Side-chain changes in a minibinder against a SnoaL-like protein

Target, a bacterial SnoaL-like domain-containing protein: MSTPYDIVKEHYAASARQDFAGMFANVSDTVEWTEMAGFPCAGTWIGPQAVIDNVFKVLGSTWDNYRFDLEQLVDGGDVVVGIGTYSGSYRATGKPMQARVAHVWRIASGKVVKFEQFTDTLLVANVMR

Starting binder, 63 residues: GFTLKEAEEAFEEAVKEFAGTNAWYLLLLLALLVKQKSRTDDPEEIKRINKKIEETLEELYSQ

The two are predicted to dock like this:
């Protein structure tokens, strides 16, 4: 049985190798996915479809080369923290962005049930003007 | 429409062509749709999913 740490590690590994089917393999159909207030995709989105529509589609359609690079994964049992860096260029301004980020993942019954993103929204917002 | 195997093959081809491009979010949507298709035998749900797969592929290849 995969641990919460292994589940989150595999999510990031799938993302890095562009395994789009694997990225959401262990995400609950009712996941609560929160993007931080002040971030362009701010809000709490319920379920994988809402997350794709309101987070990933927004990032993919408004940023060039948007990516997350994982630097540290912290094992907190049922709560796992991924620490890393966002990068990309905002399409409308052409300005490059780089911001440190923490992702807080909560696992229950082998599935991601909650995700919270924390980042430097000032650095992100500054390149959008 | 698509059989499940045809949908899986279309997804794999789309990944080869469009991974690493700005259209990556459409690949993620397509992956979700293929997963939903694999989970259902309901003919009406299959029709809905097939239509969305076709629309997603059309958008992807129009990039």
């Amino acid at each position: 049985m995969s641990t919460p740490y292994d589940i989150v590690k595999e999510h990031y590994a799938a993302s890095a190798r562009q395994d789009f089917a694997g990225m959401f393999a262990n995400v609950s159909d009712t996941v609560e996915w929160t993007e931080m207030a002040g971030f362009p995709c701010a809000g709490t989105w319920i379920g994988p479809q809402a997350v794709i529509d309101n987070v990933f589609k927004v990032l993919g359609s408004t940023w060039d080369n948007y990516r997350f690079d994982l630097e540290q994964l912290v094992d907190g049992g049922d709560v796992v923290v991924g620490i890393g860096t966002y990068s990309g260029s905002y399409r409308a301004t052409g300005k490059p962005m780089q911001a440190r980020v923490a992702h807080v993942w909560r696992i229950a019954s082998g599935k991601v049930v909650k995700f919270e993103q924390f980042t430097d929204t000032l650095l992100v917002a500054n390149v959008m003007r | 429409g698509f059989t499940l195997k045809e949908a899986e093959e279309a997804f794999e081809e789309a990944v080869k062509e469009f991974a690493g491009t700005n259209a990556w979010y459409l690949l993620l949507l397509l992956a979700l749709l293929v997963k939903q298709k694999s989970r259902t035998d309901d003919p009406e749900e299959i029709k809905r999913i097939n239509k969305k797969i076709e629309e997603t592929l059309e958008e992807l290849y129009s990039q």

The site is a largely helical surface of the target, with nonpolar F20, M23, F24, I52 and F56 flanked by polar Q18, D29, Q49 and D64. The binder meets it mainly with helix 2 and the preceding loop. All structures and binding changes described here are computed predictions, not experimental observations.

(1) The first candidate makes Y25→L in binder helix 2, where the tyrosine rests against target F56, K57, G60 and S61. For this binder, the change is predicted to hinder binding greatly. The model finds no reliable placement for the candidate. Leucine is hydrophobic, but probably too small to cover this patch as a flat ring does.

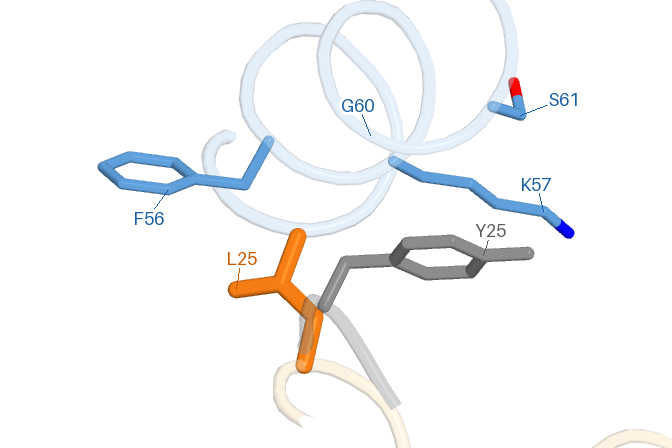
Y25→L overlaid on the earlier pose near target F56, K57, G60 and S61, with the old side chain gray, the new one orange and target residues blue. Dashes in these pictures mark polar contacts in a single prediction; the description keeps to bonds found in a majority of the models.

(2) Y25→W replaces the same binder tyrosine. As a variant of the best design so far, this candidate is predicted to be a much stronger binder, and it is carried forward. The tryptophan lies against target F56, K57 and G60, though not S61. Its broader ring plausibly covers more of the surface that glycine, lacking a side chain, leaves open.

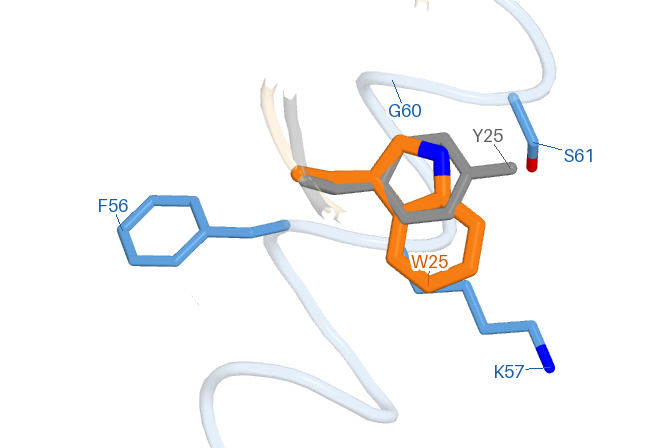
Y25→W with target F56, K57, G60 and S61.

(3) N22→P changes a binder loop asparagine that hydrogen-bonds to target D64. Predicted binding comes out about equal to the best design so far, and the change is not kept. Proline only grazes target G60 and R91, binder W24 loses contact with target L59, and binder K35 nears the like-charged target K111. The D64 bond appears dispensable, or a stiffer loop may offset its loss.

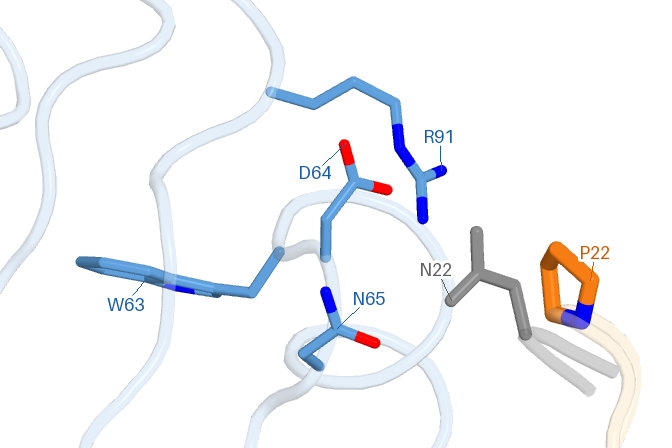
N22→P with target W63, D64, N65 and R91.

(4) L27→W changes a leucine in binder helix 2 that contacts target F20. Compared with the best design so far, it produces far looser predicted binding, with no dependable bound arrangement. The space beside F20 probably cannot take so bulky a ring.

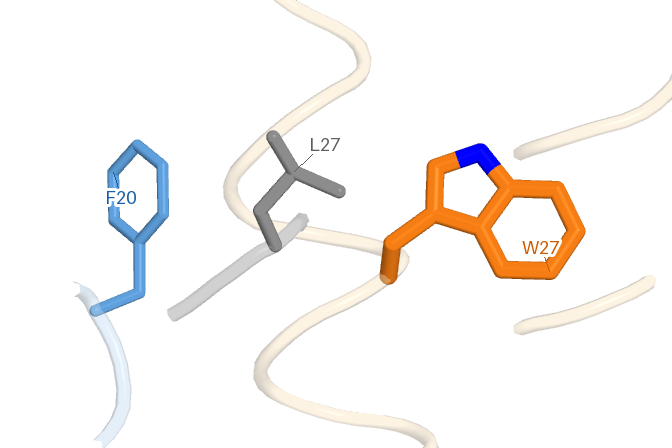
L27→W overlaid on the earlier pose beside target F20.

(5) W24→D/K35→R alters two residues of binder helix 2. W24 sits against target F20, F56, L59 and G60, while K35 now only brushes target F24 and A25. The model estimates that the pair sharply diminishes binding, and it cannot place the candidate with confidence. Putting a small charged group against a nonpolar patch is a plausible cause, but neither change is tested alone.

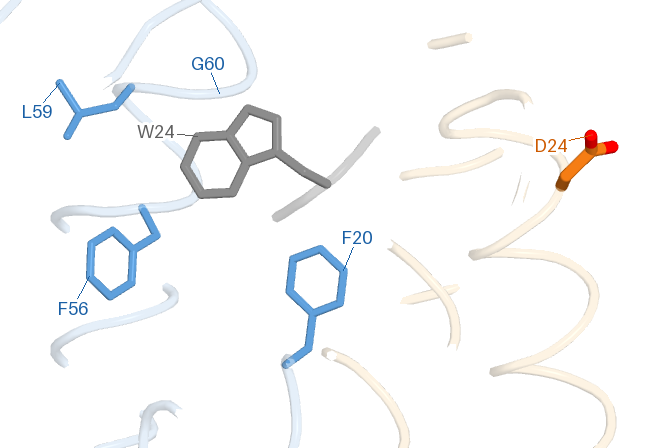
W24→D overlaid on the earlier pose with target F20, F56, L59 and G60.

(6) G20→N adds a side chain to the binder loop, where glycine makes only marginal contact with target Q18. The candidate's predicted binding is judged better than that of the best design so far, and the change is retained. The asparagine hydrogen-bonds to Q18. Binder A19 gains a backbone hydrogen bond to Q18 and a contact with target F20, although binder L29 slips back from target I52. Pairing the two amide side chains may steady the loop on the target.

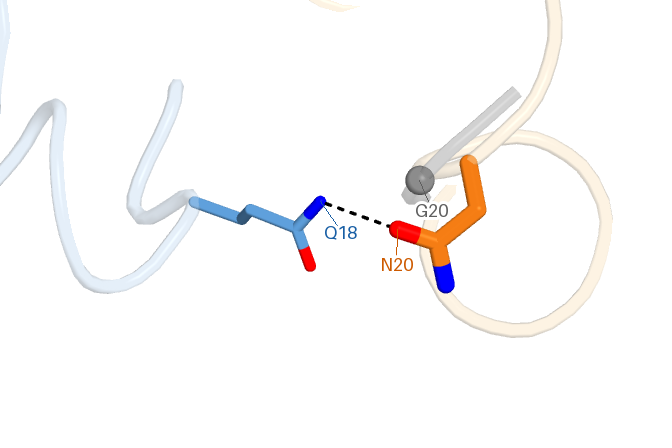
G20→N with target Q18.

(7) V15→L lengthens a side chain in binder helix 1 that touches target F20. The change is predicted to hinder binding severely. Leucine still reaches F20, but binder F11 loses target F20 and A21, and binder A19 also loses F20. The longer side chain seems to hold its neighbors away from the target.

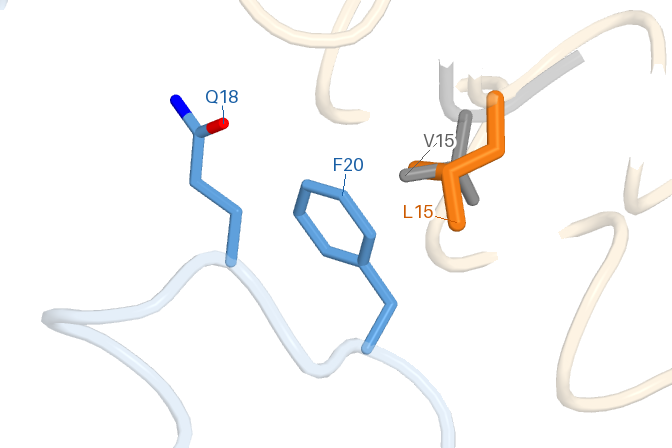
V15→L with target Q18 and F20.

(8) R39→E reverses the charge of a residue in binder helix 2 that forms a salt bridge with target D29. This candidate is expected to be a much weaker binder than the best design so far. No credible complex emerges, probably because an attraction to D29 becomes a repulsion.

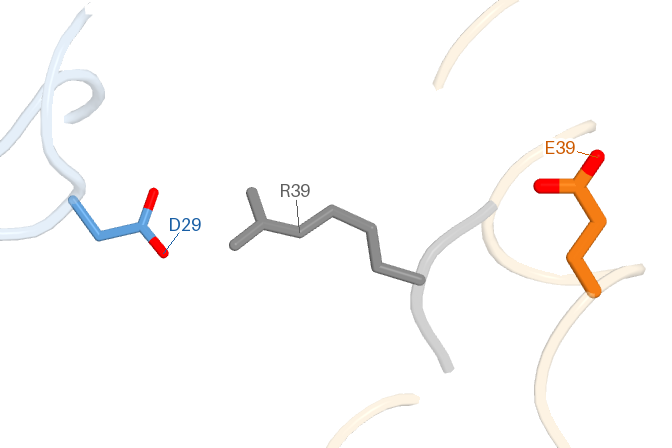
R39→E overlaid on the earlier pose near target D29.

(9) N22→P/K37→Y replaces the binder's hydrogen-bond partner for target D64, along with a helix 2 lysine that has no consistent target contact. Modelled binding comes out about level with the best design so far, and neither change is kept. Proline again skims target G60 and R91. The tyrosine stays clear of the target, which may explain why it appears to be tolerated.

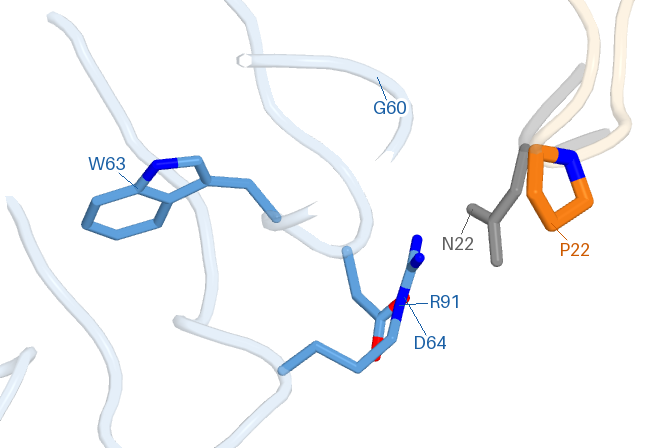
N22→P with target G60, W63, D64 and R91.

(10) L29→Q puts a polar side chain in binder helix 2, where leucine lightly touches target Q49 and I52. Compared with the best design so far, it produces much looser predicted binding. The binder settles in a different position, and the glutamine finds no lasting partner. Because the leucine's contacts are so slight, their loss does not readily explain the size of the drop.

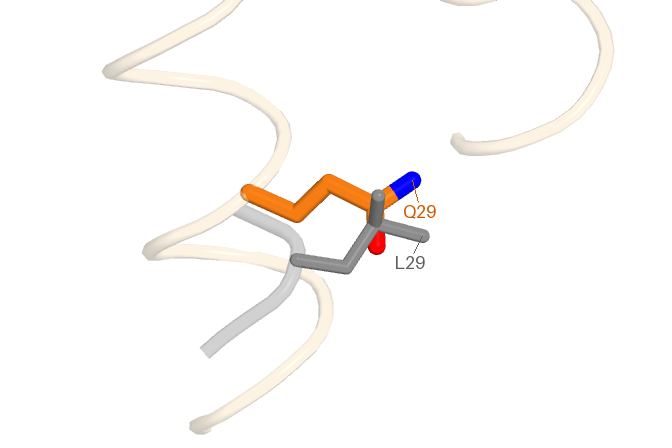
L29→Q, with the earlier binder overlaid on the new pose.

(11) A23→V enlarges a binder loop residue that has no regular contact with the target. The model estimates that this greatly diminishes binding, and it offers no trustworthy placement. Target contacts do not account for the result. Valine's branched side chain may disturb the turn into helix 2.

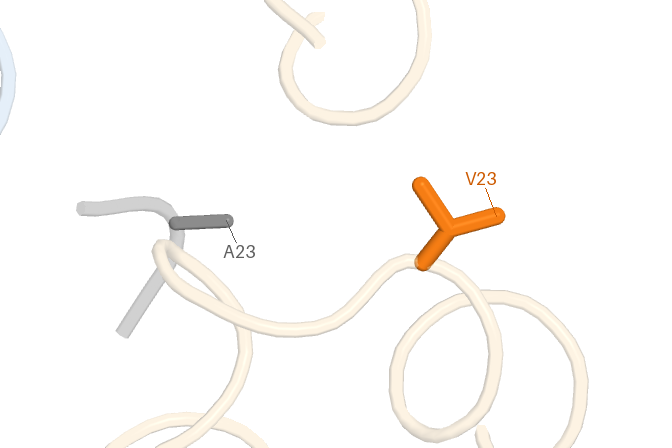
A23→V overlaid on the earlier pose.

(12) N22→P/L29→Q replaces both the binder asparagine bonded to target D64 and the leucine at the edge of target Q49 and I52. Predicted binding is judged far worse than for the best design so far. The binder moves, neither new residue holds a target contact, and binder A19 loses target F20. The result resembles L29→Q alone, so proline apparently does nothing to compensate.

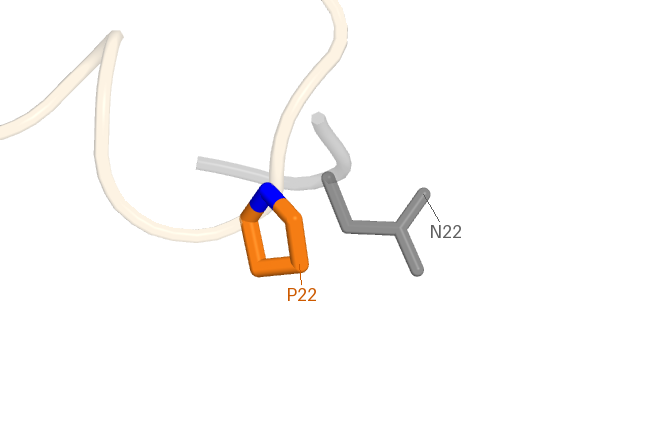
N22→P, with the earlier binder overlaid on the new pose.

(13) E17→R reverses a charge in binder helix 1, at a position that does not engage the target. For this binder, the change is predicted to be binding-neutral, and it is not kept. The arginine also stays off the target, consistent with the lack of effect.

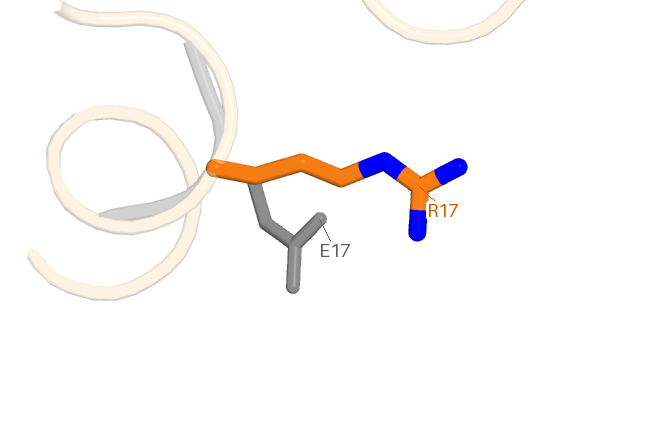
E17→R in the binder.

(14) A19→G/N22→K changes two binder loop residues. A19 contacts target F20 and hydrogen-bonds through its backbone to target Q18, while N22 bonds to target D64. The candidate is predicted to be a far weaker binder than the best design so far, and its placement is uncertain. Glycine could loosen the loop and give up the F20 contact, and lysine could be repelled by target R91. The two effects cannot be separated.

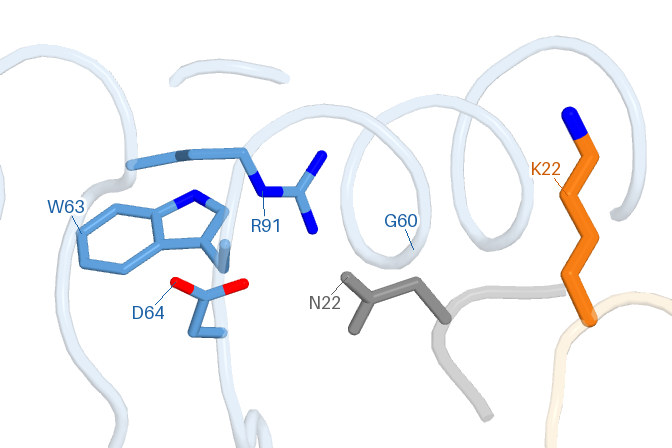
N22→K overlaid on the earlier pose with target G60, W63, D64 and R91.

(15) E17→R/L29→Q combines changes at binder E17, which lies off the target, and binder L29, which grazes target Q49 and I52. Predicted binding comes out stronger than for the best design so far, and both changes are carried forward. The glutamine now hydrogen-bonds to Q49 and rests against I52, chemistry that suits a border between polar and nonpolar surface. Separately, E17→R is neutral and L29→Q strongly unfavorable in the predictions, so the gain belongs to the pair. The arginine still has no target partner, and the contacts do not explain this dependence.

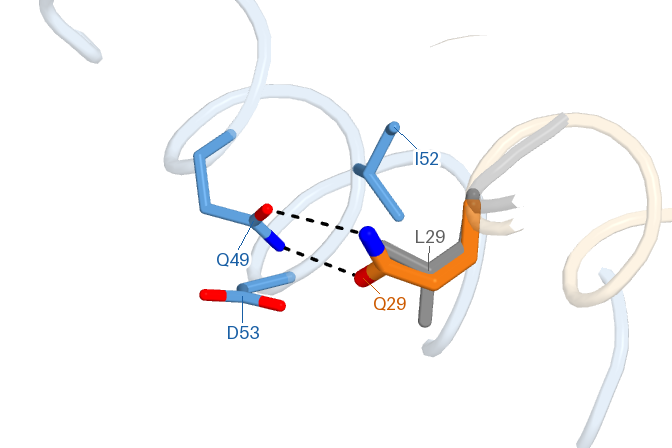
L29→Q with target Q49, I52 and D53.

(16) N20→V/R39→Q replaces the binder's hydrogen-bond partner for target Q18 and its salt-bridge partner for target D29. Compared with the best design so far, the pair produces far looser predicted binding, with no convincing docked structure. Valine has no side-chain group for hydrogen bonding and glutamine has no charge, so either loss, or both, could be responsible.

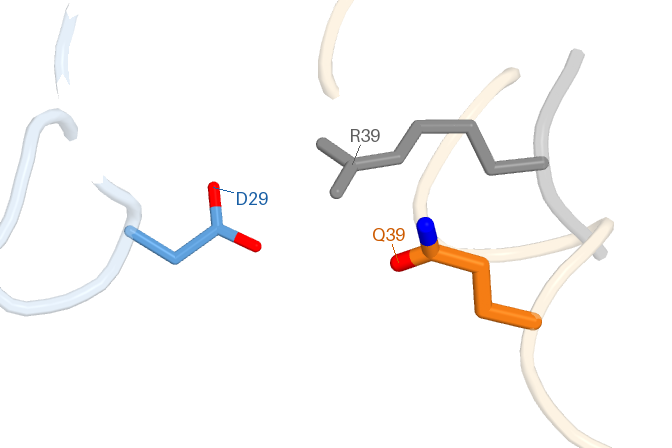
R39→Q overlaid on the earlier pose near target D29.

The best design overall is candidate 15, which carries E17→R/G20→N/Y25→W/L29→Q. Its modelled interface is confident, and its predicted binding is far stronger than that of the starting binder.

Final binder: GFTLKEAEEAFEEAVKRFANTNAWWLLLQLALLVKQKSRTDDPEEIKRINKKIEETLEELYSQ

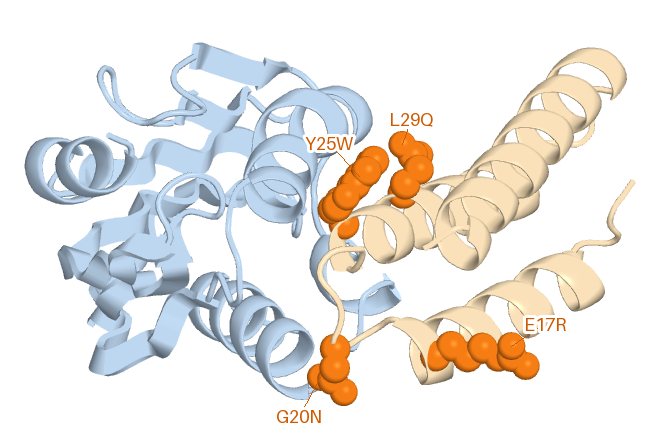
The final complex, with the target pale blue, the binder pale orange and side chains that differ from the start as orange spheres.

For this target, the predictions favor a closely fitted nonpolar core. Binder W24 and W25 cover the surface around target F56 and G60, and position 25 does best with a large aromatic ring. Binder F11, V15, A19, L27, L28 and A31 surround target F20, while binder L28 and L32 cover target I52. Extra bulk is disfavored at binder positions 15 and 27, as is valine at loop position 23. The one candidate with a charge in place of W24 also fares poorly, though it carries a second change.

At the rim, the predictions favor matched polar groups: an asparagine at binder position 20 for target Q18, and a positive side chain at position 39 for target D29, where a negative charge is best avoided. Glutamine at binder position 29 suits target Q49 and I52, but is favored only alongside R17. The hydrogen bond from binder N22 to target D64 appears optional.